# Mutating a minibinder against an Aeromonas winged helix-turn-helix protein

Target sequence: MDPDHAPHLHAFGRFVLDSKQLTLTRSQDGNPTSVRVSAAEARLLHFFLTHAGCLHSKETLLAIGWDGRPVSASSLPVAIANLRRYLDTPEQEAVIRTLPRQGYLLMLSPAAMQAIPTTSPPP

Starting binder sequence: SEESEEDRQRKIMLLFEESEYGREIYKIQQILKAGRDSMSKEEIERYEKQLEEYYQKRRELMEKVLQ

Folding the sequences together gives this model.
């Protein structure tokens, strides 16, 4: 439950995805930098984040990224390549893996997993 | 009403700060996991107190984000 506008901001590791403004911001040494992402890229990344570590088929990702609209065969590989480029940092906190003929998954480092905002137990 | 760019940037910076506390918590948890049996009671209590302070900071930052 979230009565504010924060549901469109998704923090993971040193990144924040803004799924409304379609930006991915990363923090490096206190200097945030942003790139614009496509609607499909934002949808895919958000889906990966909520299902980190899970293998997703090409068909599933096409449905998620493009709302089931017919797109060219290169649309998903291009989107994945772009996401890889945006996420490529020395810390390697978020890595998209290709499993040939099976699909894609997002791996988050343990530190990136702990950095995702969660409710902590009360002291 | 509609989120201003200033408000959006404020929330993003708060989320980065909250994430830094998460990484610090992870580091302390690894220290305790690896060395608890070789640490004094006082050392363990200091780390555990630091964890509670960091979790409190994360809660406070998230409250600000959700406003």

The target is a winged helix-turn-helix domain-containing protein from Aeromonas, or possibly one domain of it, and the binder is a 67-residue minibinder. All structures and binding outcomes here are computed, and none has been checked by experiment.

The site spans target strands carrying L9, V16, D18 and T25, a loop with G13 and R14, and a helix that includes P110 to A115. The binder's first helix lies across all three, while its second reaches target Q114 and P117. Each candidate is made from the current lead, the best design so far, and compared with it.

## E52Q

In the model, E52Q makes the binder less sticky toward the target. Binder E52, in the second helix, has no steady target contact, yet swapping its acid for a neutral amide leaves the binding pose uncertain. The contacts do not explain this, and the starting design remains the lead.

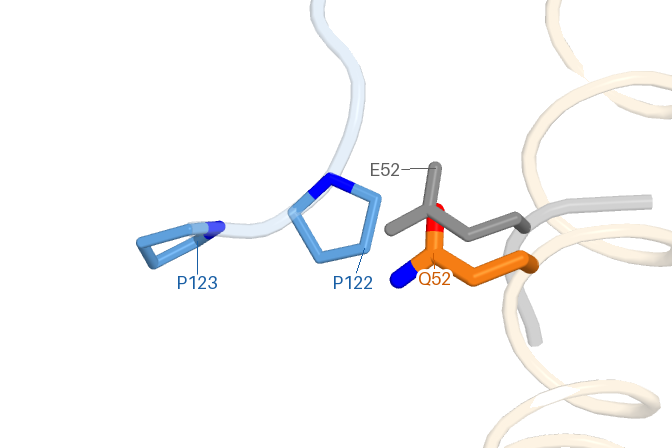
E52Q, with the old side chain in gray, the new one in orange, and target P122 and P123 in blue. In every panel, a dashed line is a polar contact in that particular model; the text goes by what most predictions agree on, which may be fewer bonds.

## S1V

The binder is altered by S1V, and its predicted grip loosens. Binder S1 sits in the opening loop without a lasting target contact. With a greasy valine there, the binder cannot be placed reliably, for no evident reason. Serine stays.

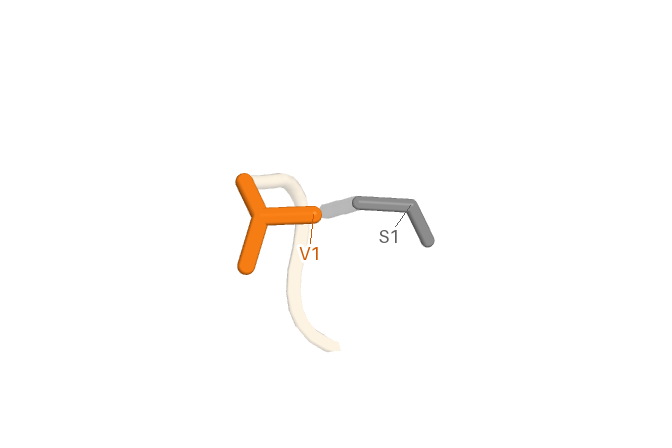
S1V, with no target residue close enough to be drawn.

## E3S and E52W

With E3S and E52W, the candidate is predicted to bind far less well than the current lead. Binder E3, in the opening loop, hydrogen-bonds to target H8, and serine may be too short to do so. Tryptophan adds bulk at a position with no steady partner. The pose becomes unreliable, neither mutation can be singled out, and both are dropped.

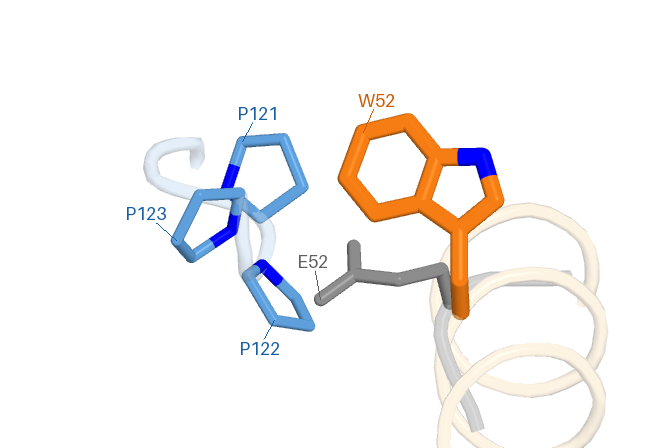
E52W, with target P121, P122 and P123.

## E3Q and I12L

The candidate carrying E3Q and I12L has much lower predicted affinity than the current lead. Glutamine removes the charge facing target H8. Leucine changes the branching of binder I12, a first-helix residue resting on target L9 and V16. Both mutations look conservative, but together they yield no dependable complex, and neither is kept.

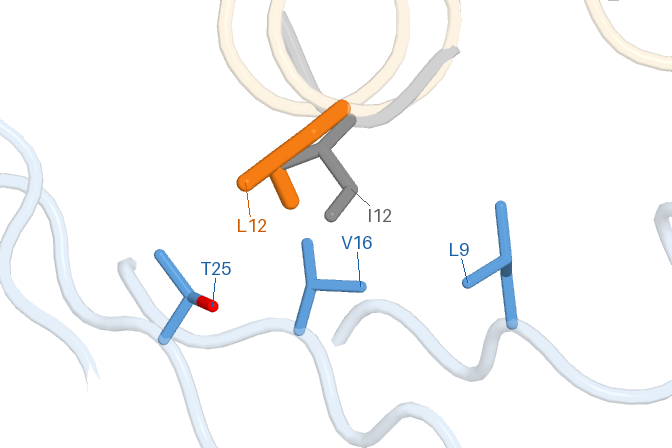
I12L laid onto the earlier design's pose, with target L9, V16 and T25.

## Y26S and Y55L

For predicted binding, the pairing of Y26S and Y55L is highly detrimental. Binder Y26, in the first helix, covers target P110, A111 and Q114, while binder Y55, in the second, hydrogen-bonds to that same glutamine. Serine lacks the ring's broad surface, and a leucine side chain cannot hydrogen-bond. Either change could explain why no clear pose emerges. Both tyrosines stay.

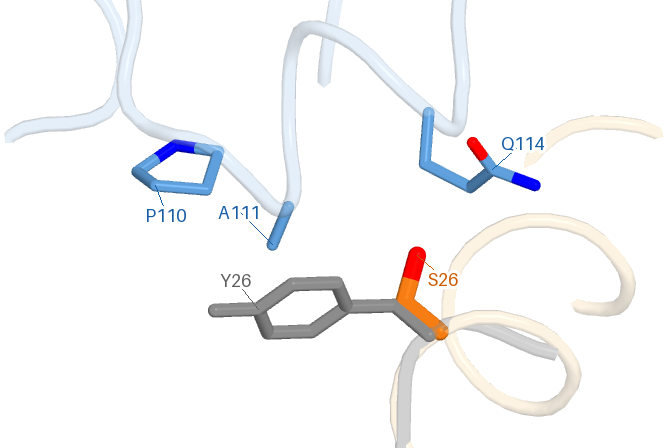
Y26S superimposed on the earlier design's pose, with target P110, A111 and Q114.

## R8E

R8E renders the modelled binder much less sticky toward the target. Binder R8, early in the first helix, forms a salt bridge with target D18 and leans on target Q21. Glutamate would face one acid with another, and that repulsion plausibly explains why the candidate has no trustworthy pose. Arginine is retained.

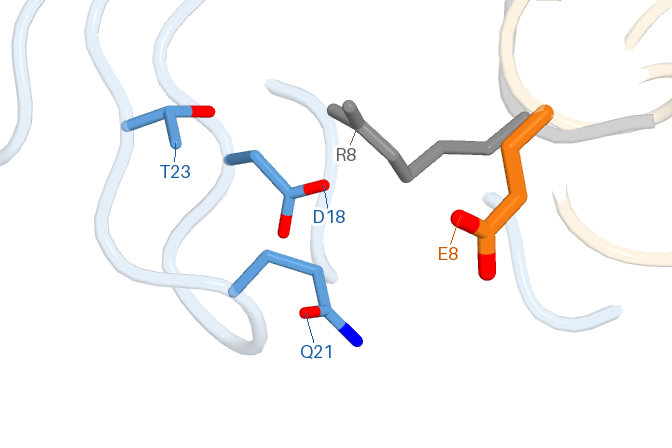
R8E laid onto the earlier design's pose, with target D18, Q21 and T23.

## S19M

After S19M, the binder's predicted grip is about what it was. Binder S19, in the first helix, hydrogen-bonds to the backbone of target A115. Methionine instead nestles against target A11, F12, G13 and A115, while binder Y55 loses its bond to target Q114. The added packing seems to offset the lost hydrogen bonds, and the lead is unchanged.

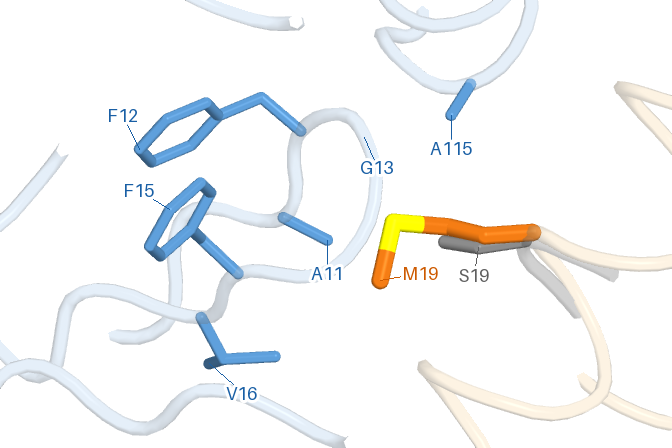
S19M, with target A11, F12, G13, F15, V16 and A115.

## R23F

With R23F, the candidate is expected to bind better than the current lead. Binder R23, in the first helix, hydrogen-bonds to the backbone of target G13 and forms a salt bridge with target E93, but it also presses against the like-charged target R14.

Phenylalanine gives up those polar bonds and lies against target G13, R14, A111, A112 and A115. Elsewhere, binder E20 gains a salt bridge with target R14, and binder R58 gains a hydrogen bond to the backbone of target A115. Relieving the repulsion and covering the small, nonpolar alanines probably outweigh the lost bonds. This candidate becomes the lead.

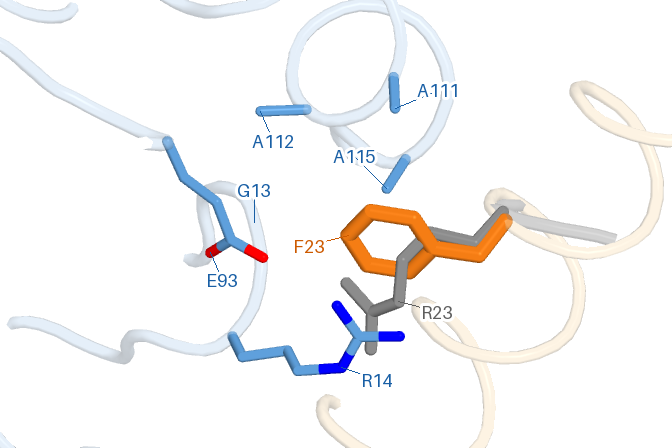
R23F, with target G13, R14, E93, A111, A112 and A115.

## I12H

The I12H candidate has far lower computed affinity than the current lead. Binder I12 sits on the hydrophobic strand residues L9 and V16 of the target. Histidine's flat, polar ring probably suits that patch poorly, although the resulting pose is too uncertain to confirm it. Isoleucine stays.

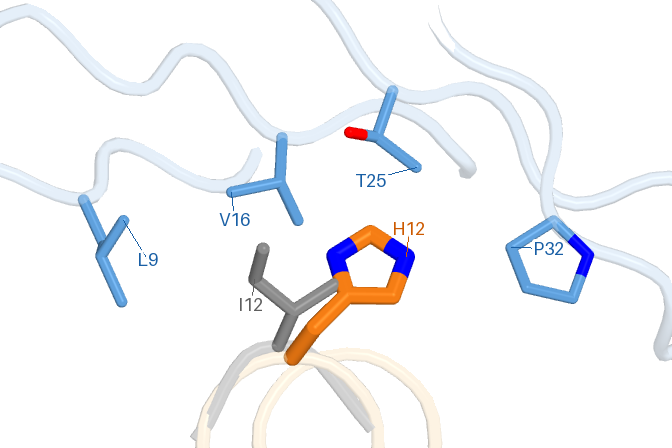
I12H superimposed on the earlier design's pose, with target L9, V16, T25 and P32.

## F16L

As far as predicted binding goes, F16L is strongly beneficial. Binder F16, in the first helix, spreads over target R14, F15, V16, T25, R26 and S27. Leucine lets go of target T25 and R26 but holds the rest, and binder E20 now also lies against target R14, its salt-bridge partner.

A smaller hydrophobic side chain may let the helix settle more comfortably on the strands, so touching more residues need not mean a better fit. F16L joins R23F in the lead.

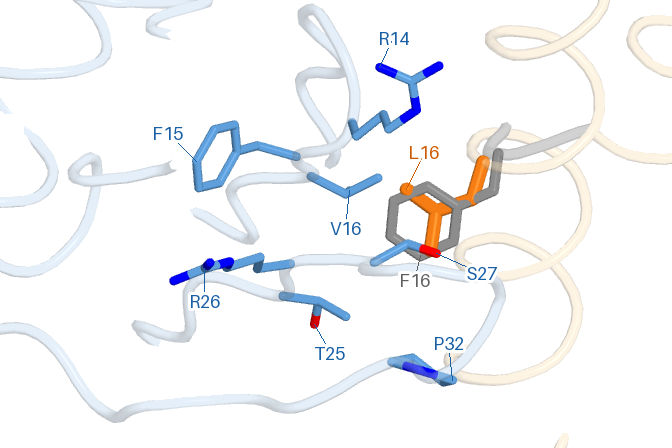
F16L, with target R14, F15, V16, T25, R26, S27 and P32.

## S19Q

S19Q leaves the modelled binder about as sticky as before. In the current lead, binder S19 hydrogen-bonds to the backbone of target G13. Glutamine exchanges that bond for contact with target A11. As with methionine, the trade appears roughly even, and serine is kept.

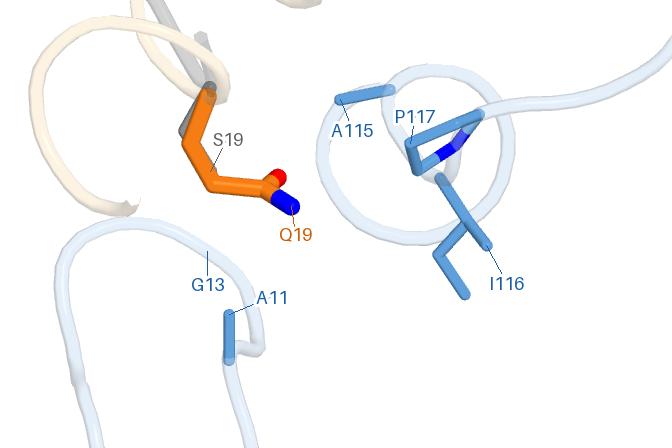
S19Q, with target A11, G13, A115, I116 and P117.

## K11L

Altering the binder by K11L loosens its predicted grip. Lysine and leucine at this first-helix position both touch target L9, so the visible differences lie elsewhere. Binder E3 loses its hydrogen bond to target H8, and binder I25 and Y55 both disengage from target Q114. Such scattered losses suggest a shift in how the binder sits. The mutation is set aside.

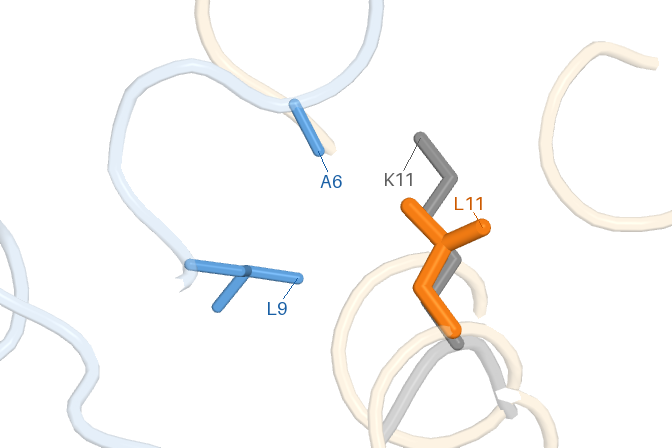
K11L, with target A6 and L9.

## E20Q and M62I

With E20Q and M62I, the candidate falls far below the current lead in predicted binding. Binder E20, in the first helix, pairs its charge with target R14, whereas neutral glutamine only grazes that arginine. In the second helix, isoleucine keeps the contact that binder M62 makes with target P117. Binder I25 also parts from target Q114. The lost salt bridge is a plausible cause, but the isoleucine may contribute, and neither mutation is carried forward.

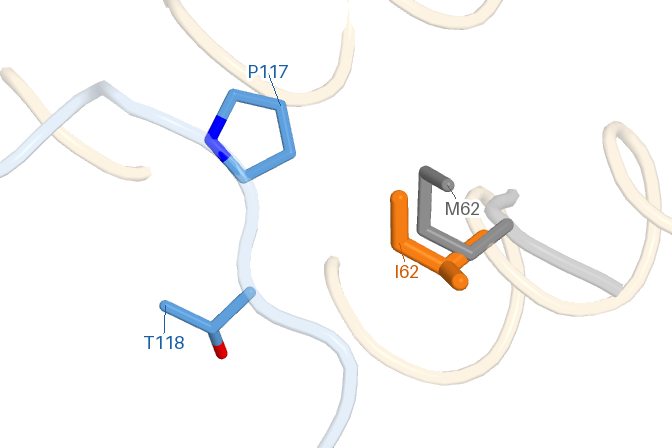
M62I, with target P117 and T118.

## F23M and L51I

The candidate combining F23M and L51I has higher predicted affinity than the current lead. Methionine preserves the phenylalanine's contacts with target G13, R14, A111 and A112, though not A115. Binder position 51, in the second helix, has no stable target contact before or after.

Elsewhere, binder K11 leaves target L9, binder L15 leaves target A11 and V16, and binder K27 approaches the like-charged target R14. These changes do not explain the gain. Flexible methionine might fit better, or isoleucine might adjust the binder's own packing, but neither is tested alone. Both enter the lead.

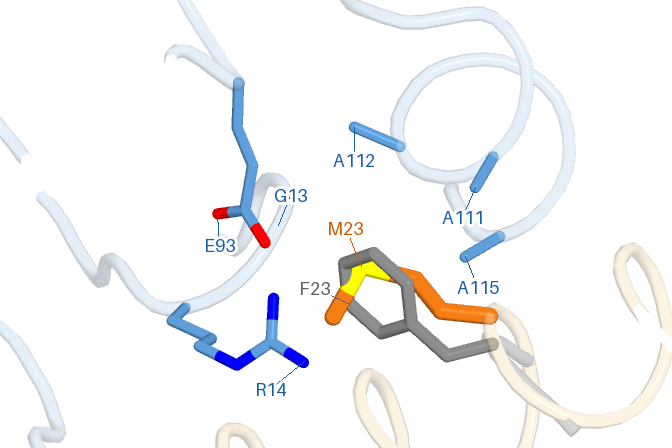
F23M, with target G13, R14, E93, A111, A112 and A115.

## R58L

For modelled binding, R58L is very detrimental. Binder R58 reaches from the second helix to hydrogen-bond with the backbone of target A115. Leucine only brushes target I116 and T118. Binder L15 regains target V16, while binder M23 loses target A112. The target backbone here probably needs a long hydrogen-bond donor, so leucine is a poor substitute. Arginine stays.

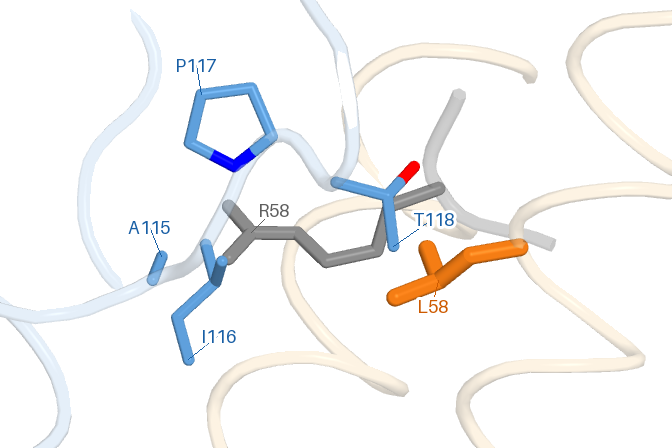
R58L, with target A115, I116, P117 and T118.

## E20K

E20K is predicted to make the binder less sticky toward the target. Binder E20 lies against target R14 in a salt bridge, whereas lysine finds no lasting partner. Binder M62 picks up target P117, and binder M23 loses target A112. Together with the earlier E20Q pairing, this suggests that negative charge is useful here. The lead is unchanged.

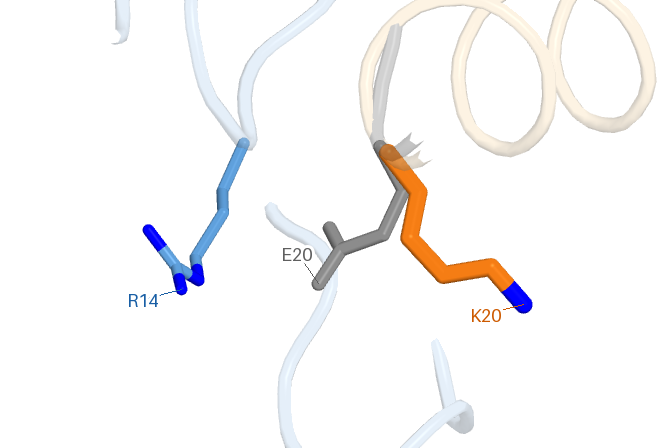
E20K, with target R14.

## Y26M

The binder is altered by Y26M, and its computed grip loosens greatly. Methionine touches target P110, A111 and Q114, just as tyrosine does. Binder K11 and L15 regain target L9 and V16 respectively, but binder M23 loses target A112 and binder R58 loses its bond to target A115. The rigid ring may seat this part of the binder on the target helix in a way a flexible chain cannot. Tyrosine is retained.

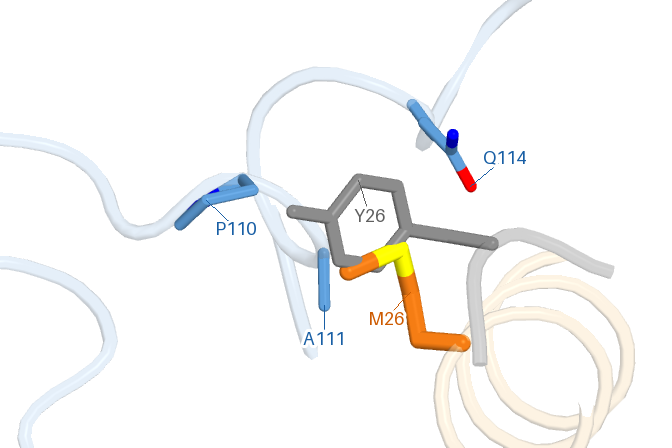
Y26M, with target P110, A111 and Q114.

## The resulting design

The best design overall is: SEESEEDRQRKIMLLLEESEYGMEIYKIQQILKAGRDSMSKEEIERYEKQIEEYYQKRRELMEKVLQ

It differs from the start by F16L, R23M (by way of phenylalanine) and L51I. Its interface is modelled with confidence, and its predicted binding is far better than that of the starting design.

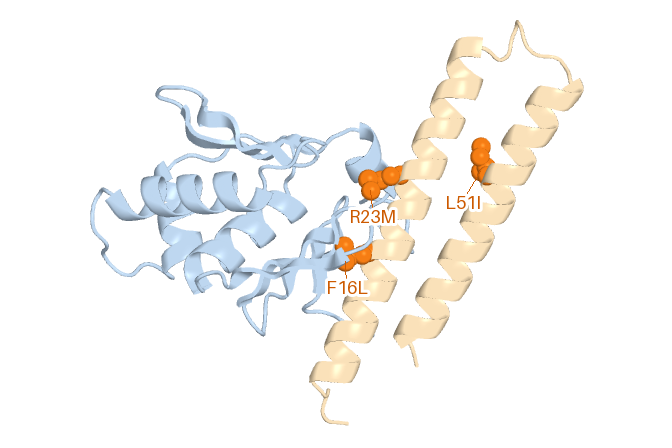
The whole final complex, with the target in pale blue, the binder in pale orange, and the side chains changed by F16L, R23M and L51I as orange spheres.

## What this target wants from a binder

On the target strands, the predictions favor aliphatic side chains of the right shape. Binder position 12 prefers isoleucine to histidine against target L9 and V16, and position 16 prefers leucine to the larger phenylalanine.

Toward the target helix, they favor a hydrophobic residue at binder position 23, methionine or phenylalanine, spanning target G13, R14, A111 and A112. Beside it, they favor the ring of binder Y26 on target P110, A111 and Q114.

Around this core, the favored polar anchors are positive binder R8 facing target D18, negative binder E20 facing target R14, and binder R58 donating a hydrogen bond to the backbone of target A115. Binder E3 may help through target H8, though it is only ever changed alongside another mutation. Binder position 19 is tolerant, with methionine and glutamine each faring about as well as serine.

The predictions argue against reversing either salt-bridge charge, placing arginine at binder position 23, removing the ring at 26, or putting leucine at 11 or 58. They also caution against treating positions without contacts as free to change, since S1V and E52Q each weaken predicted binding.